Shaping an antibody against the copper chaperone CopZ

CopZ is a small protein that ferries copper inside bacteria, and this one came from an unclassified Desulfotomaculum. The site ran along one of its helices and into the neighboring loop and strand, and the binder was an antibody Fv.

Target sequence: MAGQQTISLKVSGMSSMHCRAAVQDALTGIAGVKFAEVNLDQGKATVVFDPEVATVDKMREAIKQSGFEVV

Starting antibody: VH: QVQLVESGGGLVQPGRSLRLSCAASGFTFSRNTMHWVRQVPGKGLEWVSGISQNGEQTVYADFVKGRFTIARDNAKNSLFLQMNSLRAEDTALYYCAKRIRYYGRRPLESPVWGQGTTVTVSS VL: AIQMTQSPSSLSASVGDRVTITCRTSQTIDSLLNWYQQKPGKAPKLLIYDASHLQSGVPSRFSGSGYGTDFTLTISSLQPEDFATYFCQQDYNNIIAFGQGTKVEIK

Predicted structure:
């Protein structure tokens, strides 16, 4: 299948399942994101996306607007 | 004025298909994950399926895996459940629901449930 | 999936009684637990969110507590309109898990 990439983003500031849920929602709300999974213990988000539709910059911005930072 | 209205329930024979619809209004549909929850008379609430905001990530309860397909159309503020290979045990009241939405730990949107649509699977 | 076990499954009580319902989860969910009330023929109604926060419009006789795996809903003085079924619920990984419910009946 053309047009899928996987990236791992380090996300700082997540301390609870509410924070994890907020980052999860921010990522799955981006057009072109096929899958997102946030691991609270590791402080990271794994995102599968169509790079012709979604960009890493949009992911960073969505996470920032949720109150967290991509390191 | 937040509202979810289900439709498409009815009486069908085992092995047949049915498509449920849910119309949303009064909130930003595309910012919310959406869910189907069912309730068999005399029993508890059973989560059936959920779908992400953009419709790309779907998840299903084990008891409906491979038979049901959840979908959404954000342009029409609509949620759907395609139910194939229906069985007697699928007889239930089916609710369309959205869960609480948070910003950090602050609640932004309350959960919303529809009134439900009844599916009866019987010979 | 997170397993959610309510106790008791049912109880009989009189108007004015203090009622306590517990919910236990198979893994920690911090405070991400809600309590719902459901009356026959009606959709579930949110009472408590985030373990202990009272939803707008819900009487102050309802309260919630807990963190981690053990949670409690308390009705301090039961009223006639409180005879209903109560569910705990949590939102994990886009899955909505429910306890099996606790039916509160008239003694």
């Amino acid at each position: 299948m053309a047009g899928q990439q996987t990236i791992s983003l380090k996300v700082s500031g997540m301390s609870s399942m509410h924070c994890r849920a907020a980052v999860q929602d921010a990522l799955t709300g981006i057009a072109g994101v096929k899958f997102a999974e946030v691991n609270l213990d590791q402080g990271k988000a794994t995102v599968v996306f169509d790079p012709e539709v979604a960009t890493v910059d949009k992911m960073r911005e969505a996470i920032k607007q949720s109150g967290f930072e991509v390191v | 004025q937040v509202q979810l209205v289900e439709s498409g329930g009815g009486l069908v024979q085992p092995g047949r298909s049915l498509r449920l619809s849910c119309a949303a209004s009064g909130f930003t549909f595309s910012r919310n994950t959406m869910h189907w929850v069912r309730q068999v008379p005399g029993k508890g609430l059973e989560w059936v399926s959920g779908i992400s905001q953009n419709g790309e990530q779907t998840v299903y309860a084990d008891f409906v895996k491979g038979r049901f397909t959840i979908a959404r159309d954000n342009a029409k503020n609509s949620l759907f459940l395609q139910m194939n290979s229906l069985r007697a045990e699928d007889t239930a009241l089916y609710y369309c629901a959205k869960r609480i939405r948070y910003y950090g730990r602050r609640p932004l949107e309350s959960p919303v449930w529809g009134q439900g649509t009844t599916v009866t699977v019987s010979s | 999936a997170i397993q959610m076990t309510q106790s008791p499954s049912s109880l009989s009580a009189s108007v004015g009684d203090r009622v306590t319902i517990t919910c236990r989860t198979s893994q920690t969910i911090d405070s991400l637990l809600n309590w719902y009330q459901q009356k026959p023929g009606k959709a579930p109604k949110l009472l408590i969110y985030d373990a202990s926060h009272l939803q707008s419009g819900v009487p102050s006789r309802f309260s919630g507590s807990g963190y981690g795996t053990d949670f409690t809903l308390t009705i301090s003085s039961l009223q006639p309109e409180d005879f209903a079924t109560y569910f705990c619920q949590q939102d994990y990984n886009n899955i909505i898990a429910f306890g099996q419910g606790t039916k509160v009946e008239i003694k």

Residues are numbered sequentially along each chain, not by an antibody scheme. All structures and binding effects were computed, and none was checked by experiment. Each mutant was compared with its parent, the best design so far.

1. Heavy-chain leucine 108, in CDR-H3 with no steady target contact, was swapped to proline. The predicted outcome for binding was a loss, and the parent stayed. The mutant could not be placed on CopZ with confidence. Proline restricts the backbone, so it may have distorted a loop whose other residues reached the target.

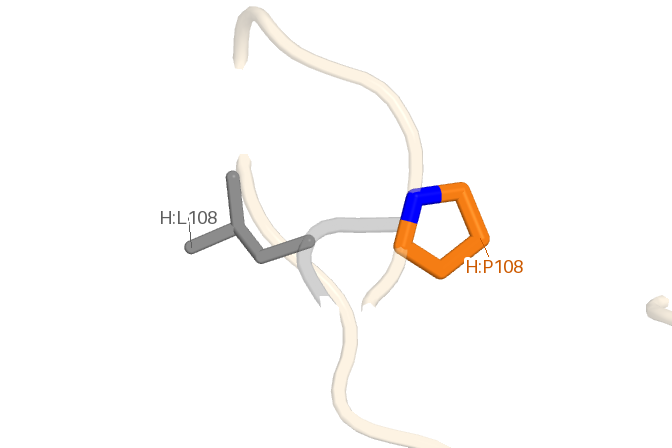
Heavy-chain leucine 108 (gray) to proline (orange), overlaid on the parent's pose, with no target residue (blue in other close-ups) near enough to draw. Dashes in these pictures mark polar contacts in a single prediction; the discussion ignores those that don't recur across predictions.

2. Two heavy-chain swaps came together: glutamine 53 to tyrosine and tyrosine 102 to asparagine. In CDR-H2, Gln53 had hydrogen-bonded to CopZ's Thr28 and Asp25 backbone while resting against Thr28 and Gly29. In CDR-H3, Tyr102 had leaned on target His18. Relative to the parent, the pair reduced predicted binding and was dropped. No reliable pose emerged, and neither swap could be blamed alone.

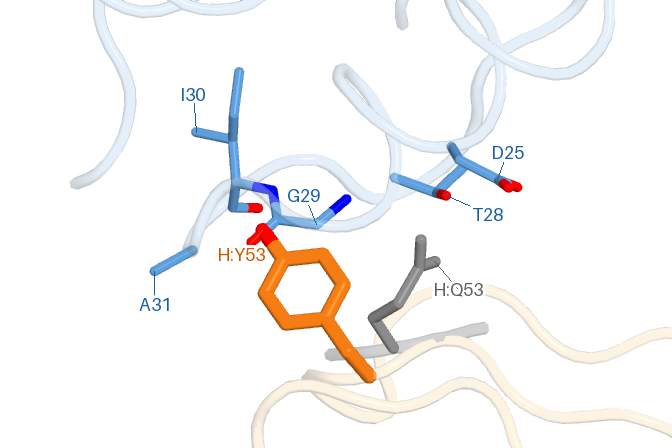
Heavy-chain glutamine 53 to tyrosine, overlaid on the parent's pose near target Asp25, Thr28 and Gly29.

3. Light-chain aspartate 30, a CDR-L1 residue hydrogen-bonded to the backbone of target Met17, became asparagine. Incorporating this swap was expected to lower affinity, so the parent stood. The mutant's placement was uncertain. Met17 lies at the start of a helix, where exposed backbone NH groups welcome a negative charge, and removing that charge probably weakened the attraction.

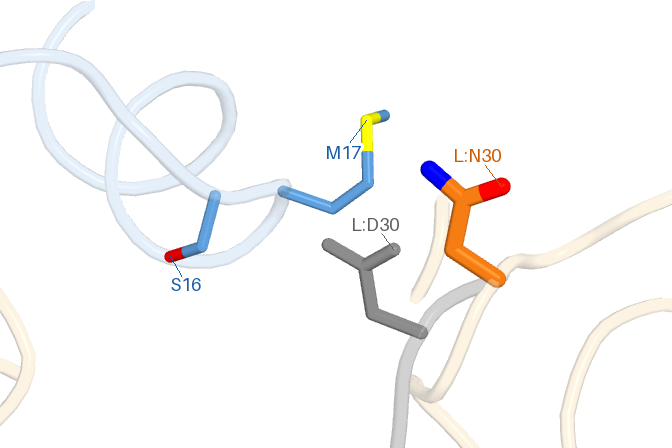
Light-chain aspartate 30 to asparagine, beside target Ser16 and Met17.

4. Light-chain tyrosine 92, in CDR-L3 against target Met17, was swapped to asparagine. In this antibody, the swap was a predicted improvement, and the mutant became the parent. Asn92 only grazed target Arg20, but light-chain Asn93 gained a hydrogen bond to CopZ's Ala21 backbone and contact with Gln24. Heavy-chain Tyr103 also met target Gln65. Removing the bulky ring may have let CDR-L3 settle closer to the helix.

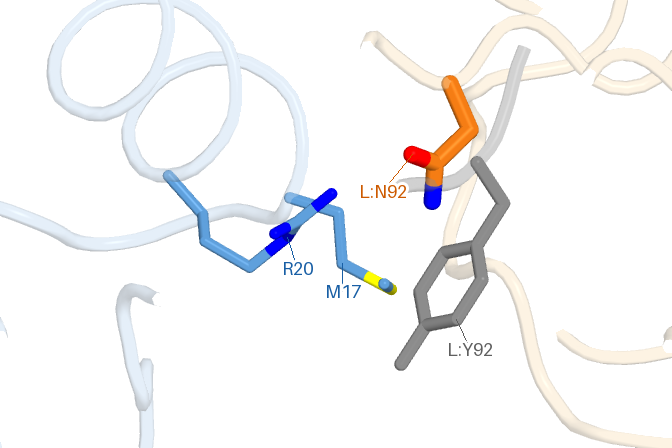
Light-chain tyrosine 92 to asparagine, with target Met17 and Arg20.

5. Heavy-chain tyrosine 102, which rested on target His18, became tryptophan. The modeled outcome for engagement of CopZ was essentially no change, and the parent was kept. Tryptophan lay against the same histidine, while light-chain Asn93 lost a hydrogen bond to target Asp25. Either aromatic ring apparently served about equally well.

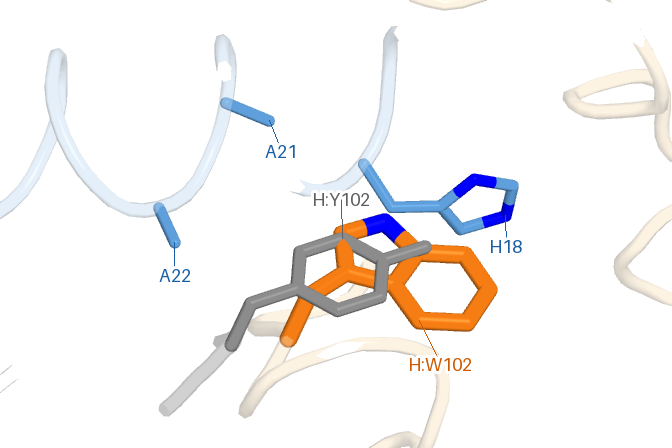
Heavy-chain tyrosine 102 to tryptophan, near target His18, Ala21 and Ala22.

6. Light-chain aspartate 30, which touched target Met17 and bonded to its backbone, was swapped to phenylalanine. Compared with the parent, this mutant sharply reduced predicted binding and was discarded. It had no dependable pose. A phenyl ring might seem a good partner for methionine, but it likely could not make up for the lost charge and hydrogen bond.

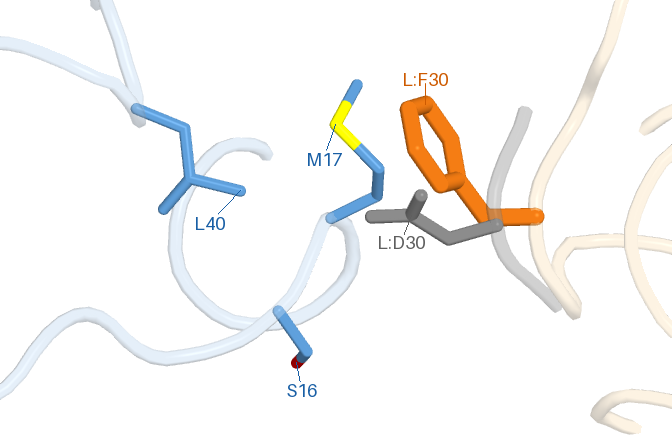
Light-chain aspartate 30 to phenylalanine, with target Ser16, Met17 and Leu40.

7. Light-chain aspartate 30, still bonded to the backbone of target Met17, became glutamate. Incorporating it was predicted to boost affinity, making this the new parent. Glu30 kept both the bond and the packing with Met17 and also reached target Ser16, though heavy-chain Tyr103 left target Gln65. The extra methylene probably positioned the same charge better at the helix tip.

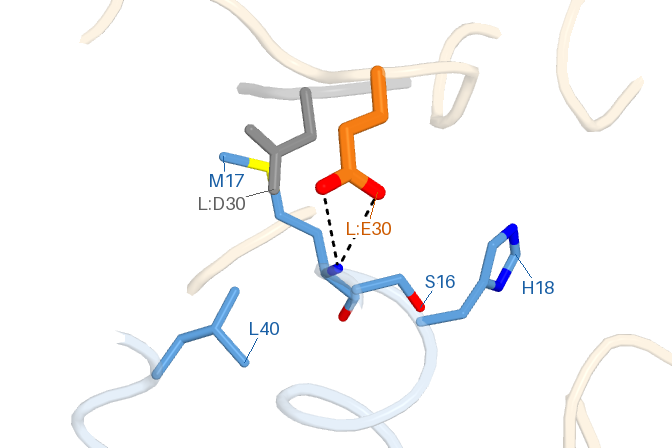
Light-chain aspartate 30 to glutamate, beside target Ser16, Met17 and His18.

8. Heavy-chain leucine 108 to proline was tried in this newer parent, where the leucine again made no lasting target contact. Introduced here, it was a setback for computed binding and was not kept. Proline made no steady contact either, and heavy-chain Arg105 lost its packing against target His18. That suggested an indirect effect through the shape of CDR-H3.

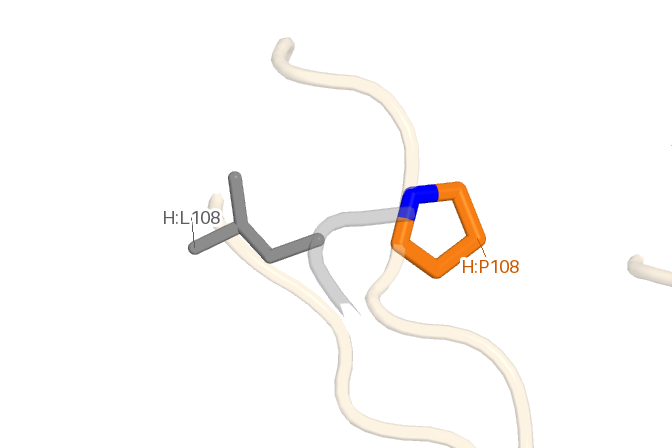
Heavy-chain leucine 108 to proline, with no target residue close enough to show.

9. Light-chain glutamate 30, which lay against target Ser16 and Met17 and bonded to the latter's backbone, was swapped to lysine. The predicted result for binding was a large loss, so glutamate stayed. No convincing arrangement of the complex was found. A positive charge presumably suited the partially positive end of the helix poorly.

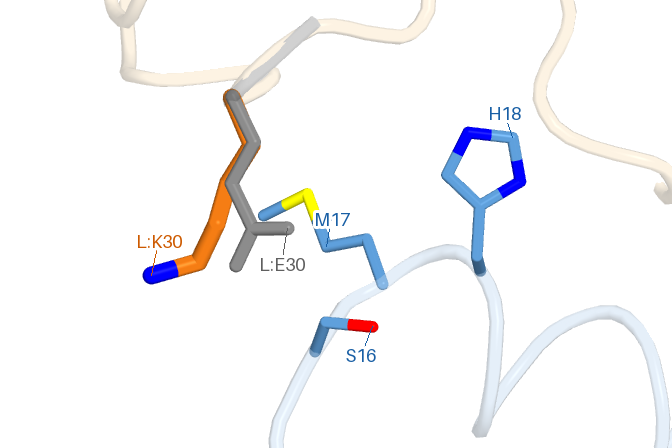
Light-chain glutamate 30 to lysine, overlaid on the parent's pose by target Ser16, Met17 and His18.

10. Heavy-chain serine 110 to glycine was paired with light-chain asparagine 94 to leucine. The serine, in CDR-H3, had no steady target contact, and the asparagine, in CDR-L3, only brushed target Gln24. Relative to the parent, the pair greatly improved predicted binding, and both swaps were carried forward. Neither new residue touched CopZ consistently, so the contacts did not explain the gain. A shift in loop shape was possible, but neither swap could be credited alone.

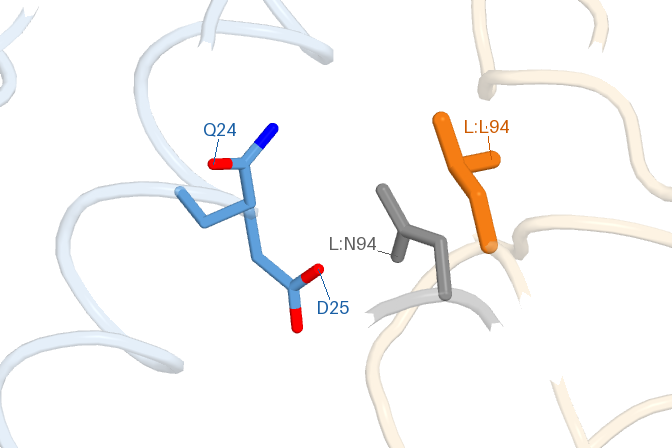
Light-chain asparagine 94 to leucine, near target Gln24 and Asp25.

11. Light-chain glutamate 30, still engaging target Ser16 and Met17, became phenylalanine. This swap was expected to cut affinity steeply, and the parent remained. The pose was again unresolved. As in mutant 6, the likely cause was a nonpolar ring where the target's backbone favored a carboxylate.

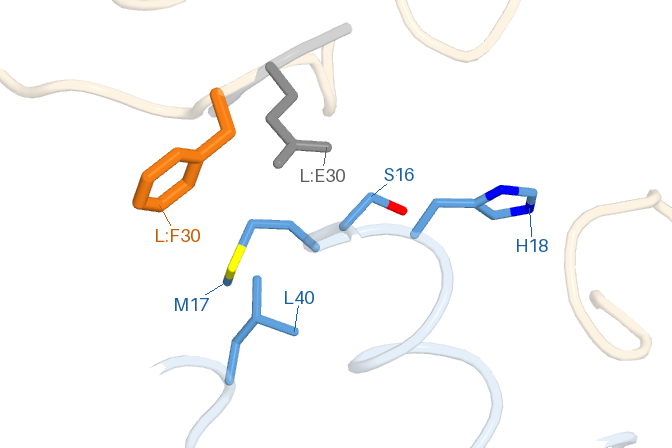
Light-chain glutamate 30 to phenylalanine, with target Ser16, Met17, His18 and Leu40.

12. Light-chain threonine 28 to glutamine and leucine 32 to lysine came together in CDR-L1. Thr28 had skimmed target Met17, while Leu32 had nestled against Met17 and His18. In this binder, the pair was a major predicted setback and was dropped. The complex could not be modeled confidently. Placing a charge against methionine was a plausible cause, though the two effects were not separated.

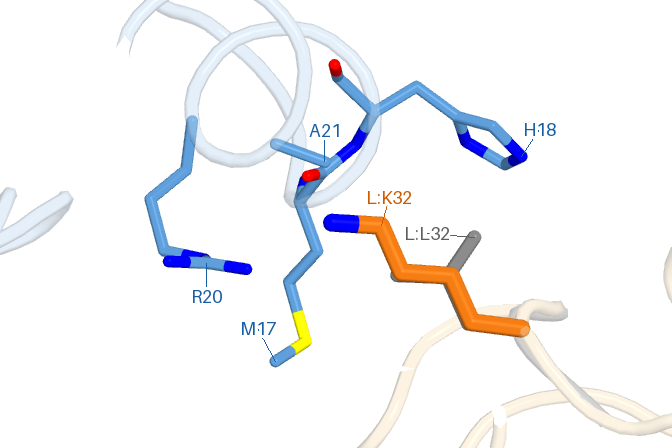
Light-chain leucine 32 to lysine, overlaid on the parent's pose near target Met17, His18, Arg20 and Ala21.

13. Light-chain leucine 32, the partner of target Met17 and His18, was swapped on its own to histidine. The computed outcome for binding was a heavy loss, and leucine was retained. No trustworthy pose was obtained. Together with mutant 12, this suggested that the spot preferred an aliphatic side chain to a polar or charged one.

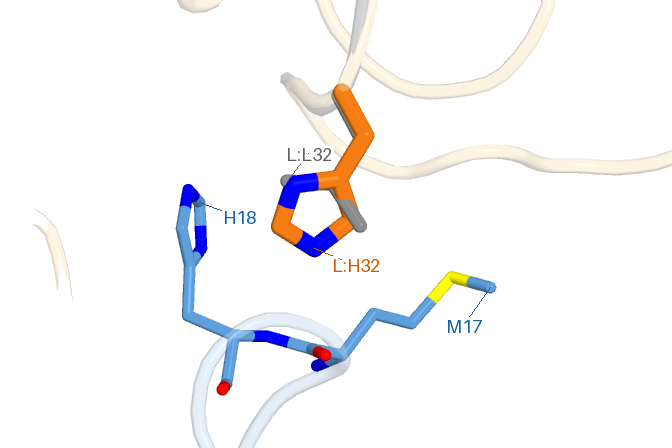
Light-chain leucine 32 to histidine, overlaid on the parent's pose beside target Met17 and His18.

14. Heavy-chain glutamine 53 to lysine accompanied heavy-chain arginine 105 to threonine. Gln53 had engaged target Asp25, Thr28 and Gly29, and Arg105, in CDR-H3, had both packed against and hydrogen-bonded to target His18. The pair did essentially nothing to predicted binding, so the parent stayed. Lys53 formed a salt bridge with Asp25, Thr105 still touched His18, and heavy-chain Asn54 gained contacts with Thr28 and Gly29. However, heavy-chain Arg99 lost its own salt bridge to Asp25, and light-chain Asn93 lost bonds to target Arg20 and Ala21. Gains and losses seemingly canceled.

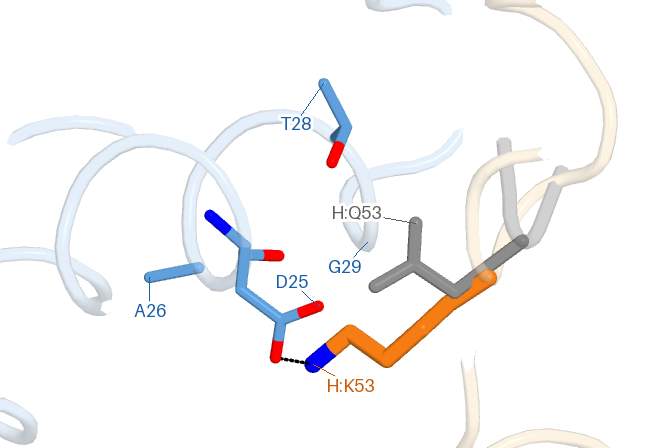
Heavy-chain glutamine 53 to lysine, with target Asp25, Thr28 and Gly29.

15. Heavy-chain arginine 105, pressed against and bonded to target His18, became glycine. Incorporating glycine was predicted to reduce affinity greatly, and it was not adopted. Gly105 scarcely reached target His18 and Ala22. Heavy-chain Tyr103 picked up contacts with target Gln65 and Ser66, while heavy-chain Ser52 left target Thr28. Since threonine had been tolerated in mutant 14, albeit with a second swap, the position may have needed a side chain to cover His18 or steady the loop more than it needed a charge.

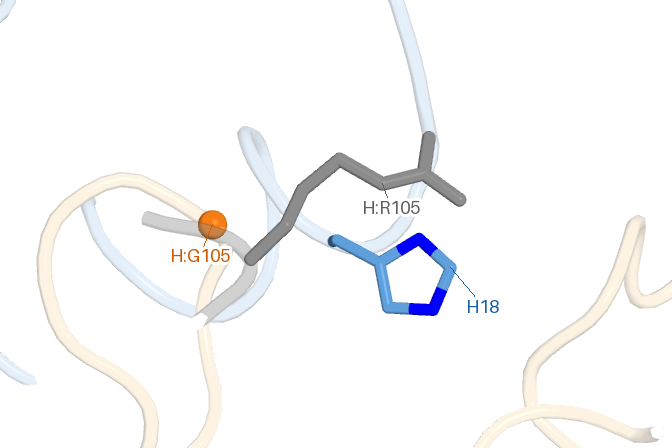
Heavy-chain arginine 105 to glycine beside target His18, with the parent overlaid on the mutant's pose.

The best design was mutant 10, predicted to bind far better than the start and modeled with a confident interface. It carried heavy-chain serine 110 to glycine and three light-chain swaps: aspartate 30 to glutamate, tyrosine 92 to asparagine and asparagine 94 to leucine.

Final antibody: VH: QVQLVESGGGLVQPGRSLRLSCAASGFTFSRNTMHWVRQVPGKGLEWVSGISQNGEQTVYADFVKGRFTIARDNAKNSLFLQMNSLRAEDTALYYCAKRIRYYGRRPLEGPVWGQGTTVTVSS VL: AIQMTQSPSSLSASVGDRVTITCRTSQTIESLLNWYQQKPGKAPKLLIYDASHLQSGVPSRFSGSGYGTDFTLTISSLQPEDFATYFCQQDNNLIIAFGQGTKVEIK

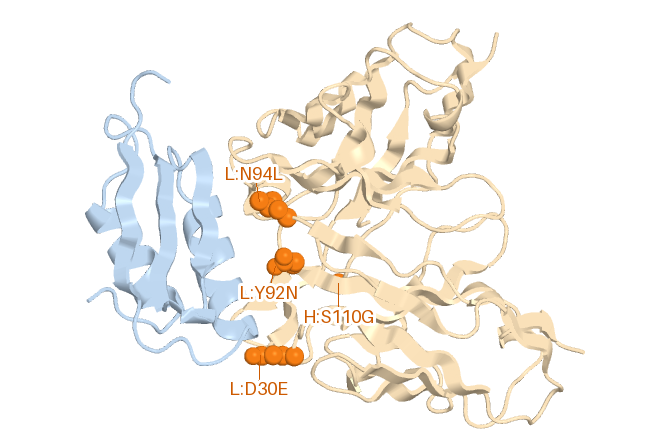
The final complex, with CopZ in pale blue, the antibody in pale orange and side chains that differ from the start as orange spheres.

At the tip of CopZ's helix, the predictions favored an acid at light-chain position 30, preferably glutamate, facing the Met17 backbone. They also favored nonpolar light-chain Leu32 against target Met17 and His18, and a side chain at heavy-chain position 105 able to pack against that histidine. Along the helix, small polar residues suited light-chain positions 92 and 93, where both asparagines ended up bonding to target Arg20. Farther on, heavy-chain Arg99 paired with target Asp25, and heavy-chain amides Gln53, Asn54 and Gln57 bonded to CopZ's backbone, though none of these was tested alone. Heavy-chain Gly110 and light-chain Leu94 were favored as a pair despite lacking steady contacts. The models argued against neutral or positive residues at light-chain 30, polar ones at light-chain 32, glycine at heavy-chain 105 and proline at heavy-chain 108.